Interviewer: A histidine stands out at this site on an EXPERA domain-containing protein, on a helix just ahead of a glycine-rich loop. That protein is our target, and the binder is a nanobody, with each chain numbered sequentially.

The target sequence is: MGKPYTHTPNSLFTLWLSVSLPLVLWDFSYVMLRPHSMPGGKYHLPWKPYALYCEIDLVYGFQHYYDGNGFNPAQSAMNFVETMGYFYYLWLVRGGTGEAGLLGVKKVVGKTAGKAVMVGLVACTATFWKTVIYWLIEILGGYKNIGHNDFNTIFWFWIMTNGPWLVLPLYGIYKFGSEIVEGLSGSEEVNGGKVE

The starting binder is: EVQLVESGGGVVQPGRSLRLSCAASGFDDDDEFFHWVRQAPGKGLEWIGNIDDDDDTLYNPSLKSLVTISRDDSTNTLYLQMNSLRAEDTAIYYCARFEPHFFSPTRWGNPSWGKGTLVTVSS

The predicted pose of the binder on its target:
């Protein structure tokens, strides 16, 4: 009898989710409540820091909004779907056994472990490539949305705020992907001489 | 119902200043904000800036050093002060009030607009 597949939620990745998911929901809400959430709007107060950020990254500003530019809403829609995927991952791993980690995550086994790792990989892959497109549009477009800033402003308010959405999802892809490869390699080894 | 009338446009020499006015009336609620936008010949709308009920302003970063928006609540008038005008500032200047629409794919199709005032910067 083979050992059931076990998934132990990664602590660094779980910490990342605890920080990033509230921020993504905050950002998502800004975009969905435009123009009320924008500077001068009725509901601007929860998004007061976005008054500055609208000047730094024009993707969040009034010009893109008034042009009917679909980029920010599309990124926001992807953020929502990604967040639902991460919530589903967390729901699966909270249903496990043993000692609870951050966000109540636990070790899971069997089919639930396989689902959790697959959901995690899919969500991280979506987040990574969505964020790559965000960076590529700016770079290949000649920095038209951020290029009016000095480098120090771009570094602290754009690179450092957006960089983690490249790095941590990539880490997640590596960790979830490695677990899948190891599981399939062990499955192939077990199944190589015996078909069940 | 909502009425916005711009004035103060005309022909002006490069390097000079100009103040545009927008008389506003017909508002039912104070939870809106007002914008100045412009449209150069053959180009799309360009947002200049806005002003809220607390007289807090936000500006297009590319124009921030050249423009100042203010208002006079006693006359319901909005102002756009433009300094150091250049030929590329030649445009029709509008004041606008945008109605909030969740999930609307176009914002320019539903605002309350004035008729605009033409500013020509020419030597």
């Amino acid at each position: 009898m083979g050992k059931p597949y076990t998934h132990t939620p990664n602590s660094l990745f779980t910490l990342w989710l605890s920080v990033s998911l509230p921020l993504v929901l905050w950002d998502f809400s800004y975009v969905m409540l435009r123009p009320h959430s924008m500077p001068g709007g009725k509901y601007h107060l929860p998004w007061k820091p976005y008054a500055l950020y609208c000047e730094i990254d024009l993707v969040y500003g009034f010009q893109h909004y008034y042009d009917g530019n679909g980029f920010n809403p599309a990124q926001s829609a992807m953020n929502f779907v990604e967040t639902m995927g991460y919530f589903y991952y967390l729901w699966l791993v909270r249903g496990g056994t043993g000692e609870a980690g951050l966000l109540g995550v636990k070790k899971v086994v069997g089919k639930t472990a396989g689902k959790a790792v697959m959901v995690g990989l899919v969500a991280c892959t979506a987040t990574f490539w969505k964020t790559v497109i965000y960076w590529l549009i700016e770079i290949l477009g000649g920095y038209k949305n951020i290029g009016h800033n000095d480098f120090n402003t771009i570094f602290w308010f754009w690179i450092m705020t957006n960089g983690p959405w490249l790095v941590l999802p990539l880490y997640g892809i590596y960790k979830f992907g490695s677990e899948i490869v190891e599981g399939l390699s062990g499955s192939e080894e077990v199944n190589g001489g015996k078909v069940e | 119902e909502v009425q916005l009338v711009e004035s103060g446009g005309g022909v002006v020499q490069p390097g000079r200043s100009l103040r545009l006015s927008c008389a506003a009336s017909g508002f039912d609620d104070d939870d809106e904000f007002f914008h100045w936008v412009r449209q150069a010949p053959g180009k799309g709308l360009e947002w200049i800036g806005n002003i809220d009920d607390d007289d807090d302003t936000l500006y297009n970063p590319s124009l921030k050093s050249l423009v100042t928006i203010s208002r006079d609540d006693s006359t319901n008038t909005l102002y756009l002060q433009m300094n150091s005008l250049r030929a590329e500032d030649t445009a029709i200047y509008y004041c606008a009030r945008f109605e909030p629409h969740f999930f609307s794919p176009t914002r320019w199709g539903n605002p309350s607009w004035g008729k605009g005032t033409l500013v020509t910067v020419s030597s």

Designer: Every structure and binding outcome here is computed, with no affinity measurement behind it. Each candidate is made from the running best and compared with it. The start has no reliable pose, so what its residues touch is unknown.

Interviewer: Is there any binding benefit from tyrosine in place of His35 in the binder's CDR1 loop, with threonine in place of Phe98 in CDR3?

Designer: No predicted benefit, and no harm. One ring grows and another disappears, and the binder's placement stays uncertain.

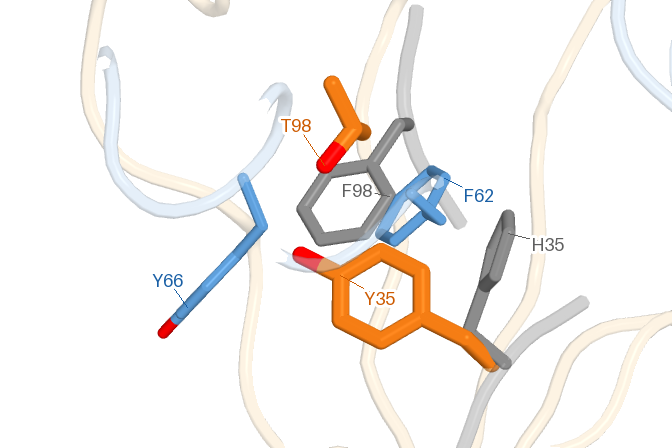
Tyrosine in place of His35 and threonine in place of Phe98, with old side chains gray, new ones orange, and target Phe62 and Tyr66 blue. Dashes in these pictures mark polar contacts in a single prediction; only those that persist from model to model count as bonds in the text.

Interviewer: Would alanine in place of Leu58 in CDR2, with aspartate in place of Pro100 in CDR3, bind better or worse than the running best?

Designer: Neither; the prediction is about the same. Trimming a hydrophobic side chain and exchanging a rigid residue for an acid yields no dependable pose.

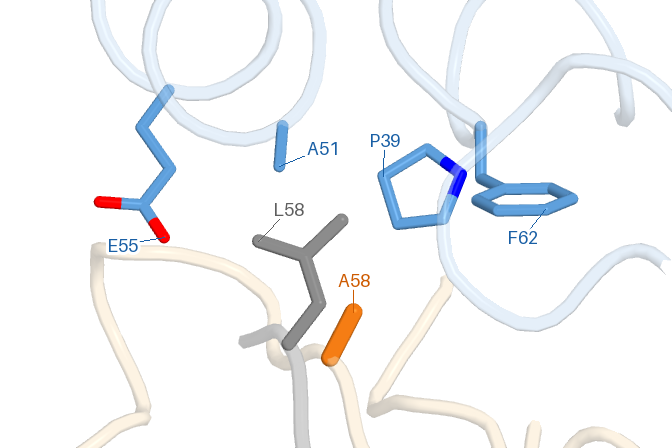
Alanine in place of Leu58, with target Pro39, Ala51, Glu55 and Phe62.

Interviewer: Should proline in place of Arg107 and glutamate in place of Trp108, both in CDR3, be avoided?

Designer: Not necessarily; here the pair is computed to be neutral. The loop becomes more negative and less aromatic, with its contacts still unresolved.

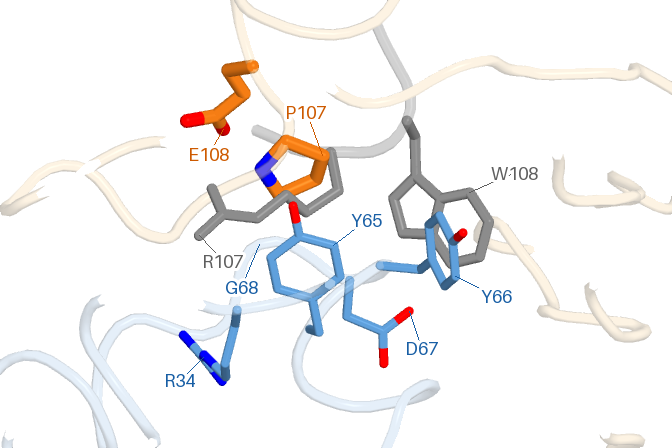
Proline in place of Arg107 and glutamate in place of Trp108, with target Arg34, Tyr65 and Tyr66.

Interviewer: What happens if we combine aspartate in place of Pro100 with proline in place of Arg107?

Designer: Nothing really; predicted binding is roughly unchanged. This effectively moves a proline along CDR3, without settling how the binder sits.

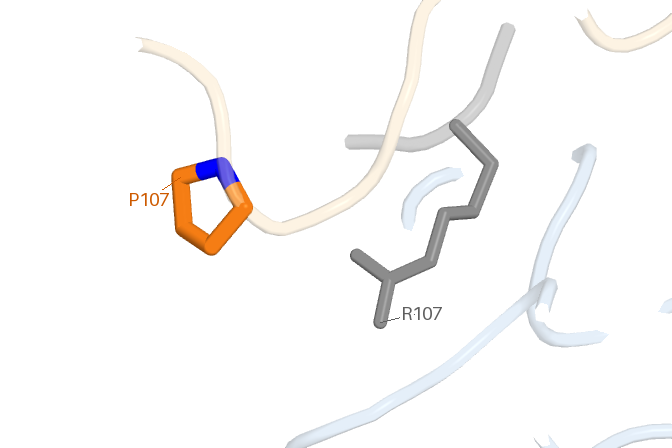
Proline in place of Arg107, with the old binder laid onto the new pose and no target residue close enough to draw.

Interviewer: What would you expect from phenylalanine in place of His35 and valine in place of Pro100?

Designer: Expect roughly unchanged binding. Both new side chains are hydrophobic, but neither can be assigned a partner on the target.

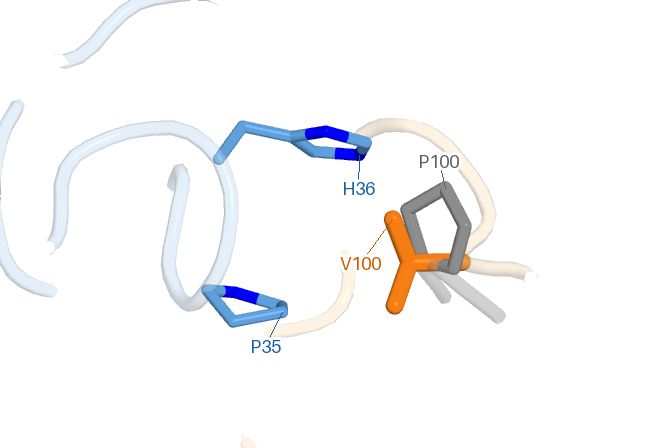
Valine in place of Pro100, with target Pro35 and His36.

Interviewer: Any benefit from leucine in place of Phe33 in CDR1 and aspartate in place of Asn50 in CDR2?

Designer: None; the pair is a predicted liability. The lost ring or the added charge could be responsible, but there is no trustworthy pose to consult.

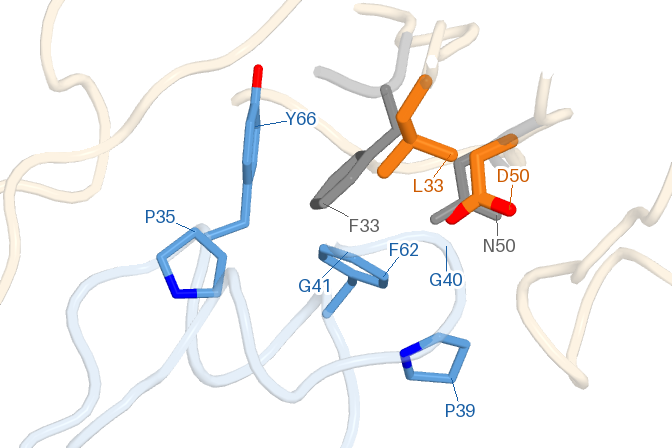
Leucine in place of Phe33 and aspartate in place of Asn50, with target Pro39, Gly40 and Phe62.

Interviewer: Would glutamine in place of Phe98 and serine in place of Trp108 bind better or worse?

Designer: Worse than the running best, by prediction. Two CDR3 aromatics become polar, which may remove useful packing surface, though no contacts confirm that for this candidate.

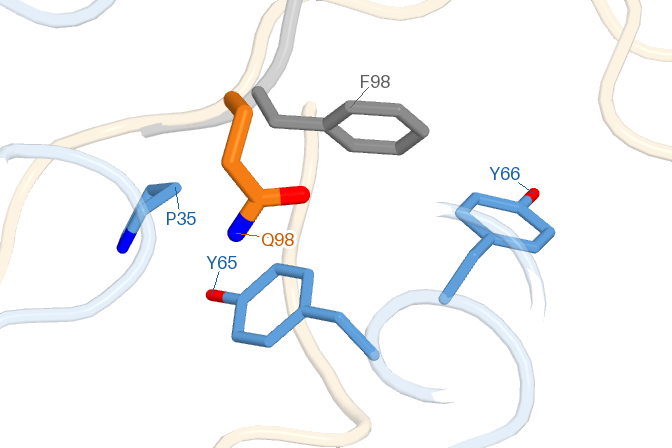
Glutamine in place of Phe98, with target Pro35, Tyr65 and Tyr66.

Interviewer: Should we avoid leucine in place of both Pro100 and Arg107?

Designer: Yes, modelled binding drops. Other replacements at these positions are neutral so far, and the uncertain pose leaves the difference unexplained.

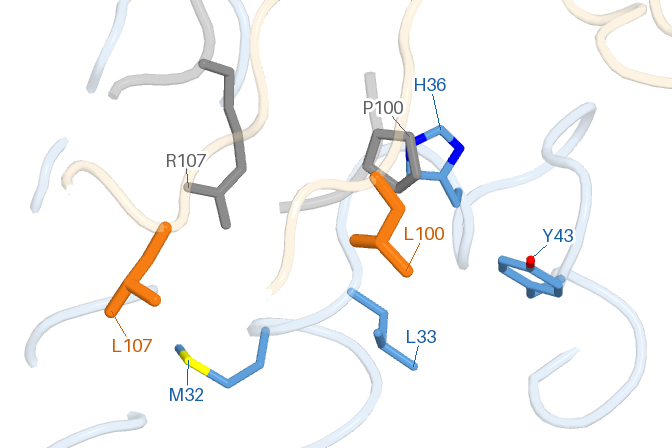
Leucine in place of Pro100 and Arg107, with the old binder laid onto the new pose, and target Met32, Leu33, His36 and Tyr43.

Interviewer: What happens with glutamine in place of Asp31 and arginine in place of Phe33 in CDR1, plus phenylalanine in place of Leu58 and glutamate in place of Pro100?

Designer: Computed binding hardly moves, and the placement remains unclear. The four mutations could be individually neutral or could cancel out. The start is still the running best.

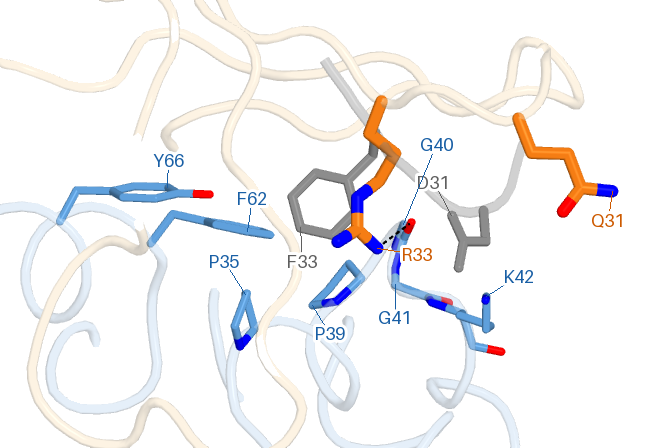
Arginine in place of Phe33 and glutamine in place of Asp31, with target Pro39, Gly40, Gly41 and Lys42.

Interviewer: What would you expect from tyrosine in place of Phe33 and glycine in place of Phe34, both in CDR1?

Designer: Expect stronger binding, probably. This becomes the running best, and it has a credible pose. Binder Tyr33 only grazes target Gly40, and binder Gly34 has no lasting contact, so direct interactions explain little. Removing a bulky side chain may let CDR1 settle differently, but neither mutation can take the credit alone.

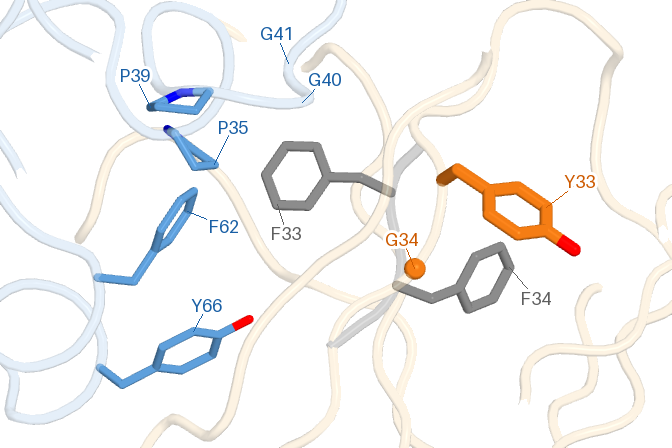
Tyrosine in place of Phe33 and glycine in place of Phe34, with target Pro39, Gly40 and Gly41.

Interviewer: In that pose, binder His35 rests against target Phe62, while binder Arg107 lies against target Tyr65 and makes a backbone hydrogen bond to it. Any benefit from phenylalanine in place of His35 and isoleucine in place of Arg107?

Designer: None; it's a large predicted liability, and the pose becomes unreliable. A bigger ring might crowd target Phe62, or a branched residue might distort CDR3. The same phenylalanine appears in a neutral pair on the start, where there may be little fit to lose.

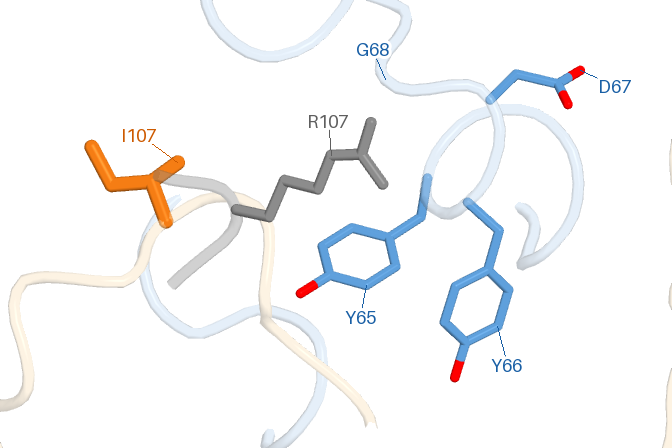
Isoleucine in place of Arg107, with target Tyr65, Tyr66, Asp67 and Gly68.

Interviewer: Binder Phe98 nestles against target Pro35, Tyr65 and Tyr66, and Phe102, also in CDR3, meets target Leu33 and Tyr43. Would glycine in place of Phe98 and asparagine in place of Phe102 bind better or worse?

Designer: Far worse in the prediction, with no clear pose left. Losing two rings probably strips packing from two hydrophobic patches, although their shares of the loss can't be separated.

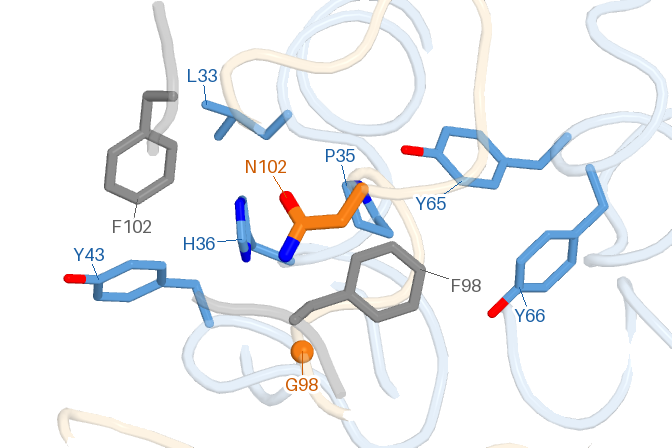
Asparagine in place of Phe102 and glycine in place of Phe98, laid onto the earlier pose, with target Leu33, Tyr43, Tyr65 and Tyr66.

Interviewer: Asp30 in CDR1 just brushes target Lys42, as Glu99 in CDR3 does target His36. Should glutamine in place of Asp30 and leucine in place of Glu99 be avoided?

Designer: Yes, predicted binding drops sharply and the placement turns uncertain. Such light contacts don't explain so large a loss. Removing two acids might weaken longer-range attraction or alter the loops' shapes.

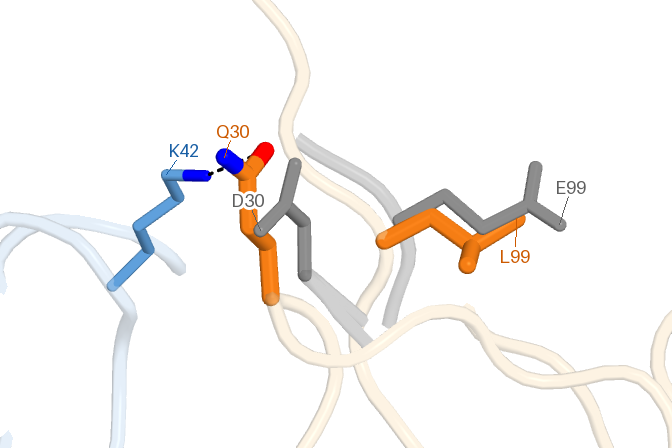
Glutamine in place of Asp30 and leucine in place of Glu99, with target Lys42.

Interviewer: Next to that light Glu99 contact, binder Pro100 leans on target Lys42. What happens with arginine in place of Glu99 and aspartate in place of Pro100?

Designer: Modelled binding gets weaker. Binder Arg99 still only skims target His36, while binder Asp100 forms a salt bridge with target Lys42. That bridge may not repay the cost of shedding water, losing proline's rigidity and reversing the neighbouring charge.

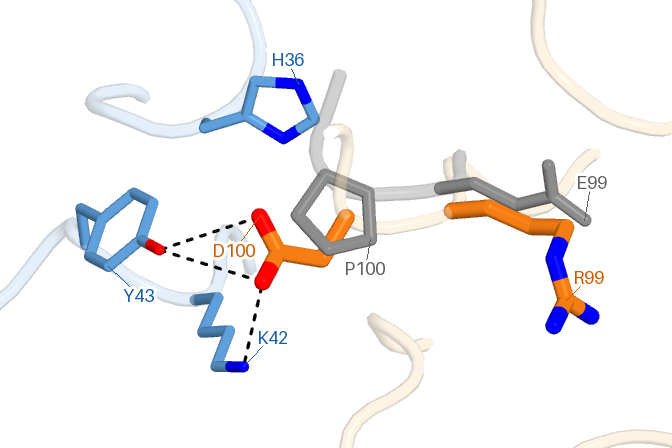
Aspartate in place of Pro100 and arginine in place of Glu99, with target His36, Lys42 and Tyr43.

Interviewer: Glu32 in CDR1 hydrogen-bonds to target His36 and the Lys42 backbone, packing against both residues and Gly41. Binder Leu58 sits against target Pro39, Glu55 and Phe62. What would you expect from asparagine in place of Glu32 and lysine in place of Leu58?

Designer: Expect much weaker binding, with no dependable pose. Lysine may suit the target's proline and phenylalanine rings poorly, despite the nearby acid, and asparagine may fall short of glutamate's partners. Either mutation could dominate.

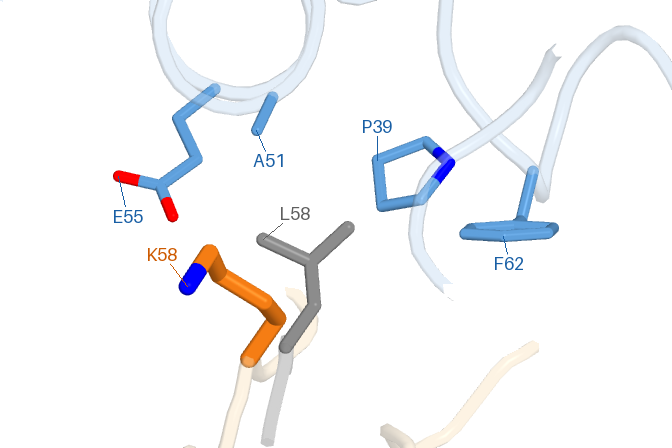
Lysine in place of Leu58, with target Pro39, Ala51, Glu55 and Phe62.

Interviewer: Binder Phe102 contacts target Leu33 and Tyr43, and binder Trp108 rests on target Met32. Any benefit from isoleucine in place of Phe102 and glutamate in place of Trp108?

Designer: None; the computed loss is large, and the pose is no longer credible. Putting a charge where a broad ring meets methionine is a plausible cost, perhaps hidden earlier by the start's unsettled interface. The isoleucine could also contribute.

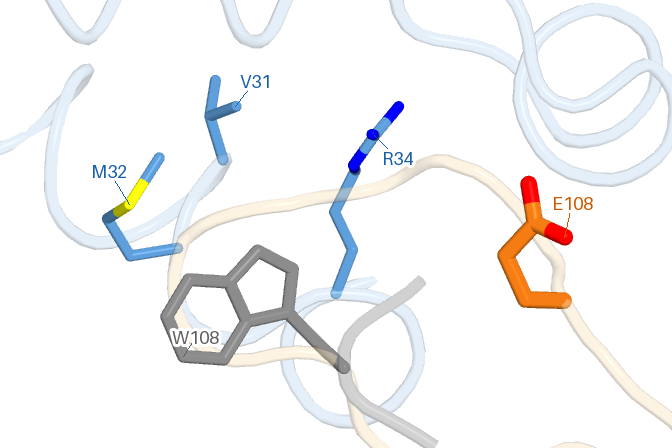
Glutamate in place of Trp108, laid onto the earlier pose, with target Val31, Met32 and Arg34.

Interviewer: Binder Glu32 still bonds to target His36 and Lys42, and binder Phe102 still meets target Leu33 and Tyr43. Would glutamine in place of Glu32 and valine in place of Phe102 bind better or worse?

Designer: Better, by prediction, making this the running best. The pose shifts: binder Gln32 has no steady contact, while Val102 makes a backbone hydrogen bond to target His36. Binder Tyr33, Asp52 and Phe103 gain packing against target Gly41, Gly40 and Leu33 respectively, and binder Pro100 leaves target Lys42. The new seating seems to outweigh the lost bonds.

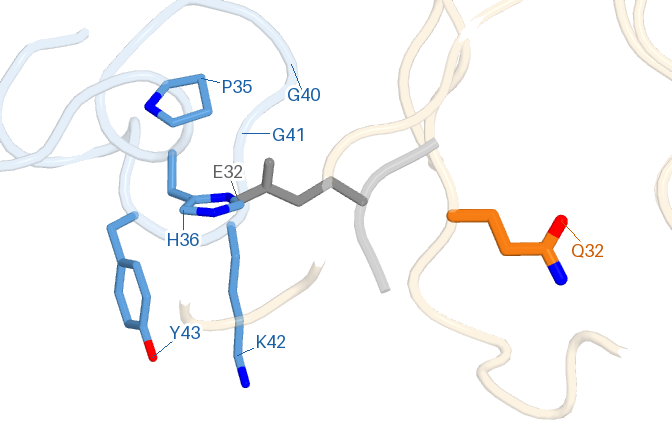
Glutamine in place of Glu32, with target His36, Gly41 and Lys42.

Interviewer: Now binder Gln32 and CDR2's Thr57 lack steady partners, Glu99 makes a backbone hydrogen bond to target His36, and CDR3's Phe103 touches target Leu33, His36 and Tyr43. Should we avoid glutamate in place of Gln32, proline in place of Thr57, glutamine in place of Glu99 and aspartate in place of Phe103?

Designer: No, together they boost predicted binding and are kept. The pose shifts again, and binder Glu32 regains its hydrogen bonds and packing. Binder Pro57 and Asp103 make no lasting contact, and Gln99 only grazes target His36. Binder Pro100 now lies against target His36 and Lys42, and binder Trp108 gains a backbone hydrogen bond to that histidine. Binder Tyr33 and Asp52 lose their packing on the target's glycines. The gain plausibly comes from gathering contacts around target His36, though no mutation is isolated.

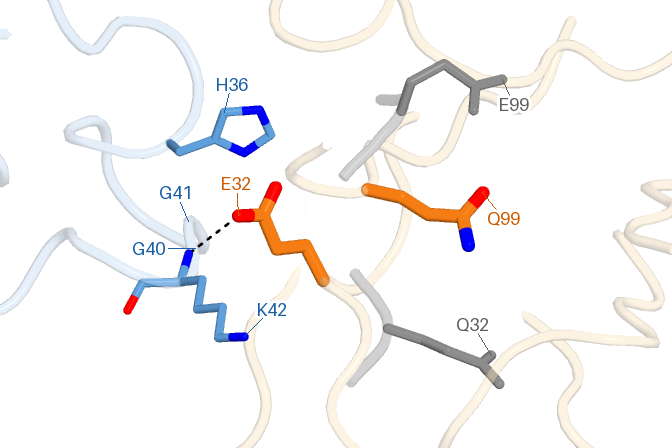
Glutamate in place of Gln32 and glutamine in place of Glu99, with target His36, Gly40, Gly41 and Lys42.

Interviewer: Which design is best overall?

Designer: That last candidate, which has a confident modelled interface and is predicted to bind far better than the start. It carries Tyr33, Gly34, Pro57, Gln99, Val102 and Asp103, with the original Glu32 restored.

Its sequence is: EVQLVESGGGVVQPGRSLRLSCAASGFDDDDEYGHWVRQAPGKGLEWIGNIDDDDDPLYNPSLKSLVTISRDDSTNTLYLQMNSLRAEDTAIYYCARFQPHVDSPTRWGNPSWGKGTLVTVSS

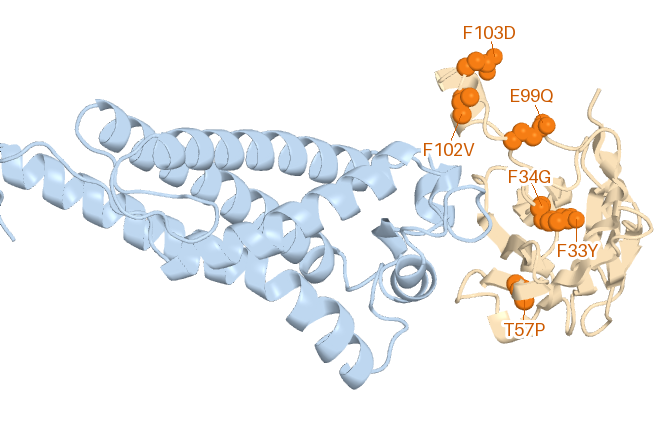
The whole final complex, with the target pale blue, the binder pale orange, and side chains that differ from the start as orange spheres.

Interviewer: So what does this target want from a binder?

Designer: Around target His36, the predictions favor hydrogen bonds backed by packing. Binder Glu32 supplies a long acceptor, Pro100 a compact ring, and Trp108 a broad aromatic face that also reaches target Leu33 and Tyr43. Nearby, binder Asn50 bonds to the backbone of target Pro39.

Along the target's aromatic helix, they favor rings and hydrophobic side chains: binder His35 and Leu58 against target Phe62, and binder Phe98 against target Tyr65 and Tyr66. The framework takes part too, with binder Val37, Trp47 and Trp113 all meeting target Tyr66.

They also favor tyrosine and glycine together at binder positions 33 and 34, perhaps for loop shape, while positions 102 and 103 can do without rings when the pose adjusts. They disfavor combinations that strip the aromatics from binder positions 98 or 108, put lysine at 58, or trade Pro100 for a salt bridge beside an arginine. Since the mutations come in groups, these preferences are firmer for the combinations than for any single residue.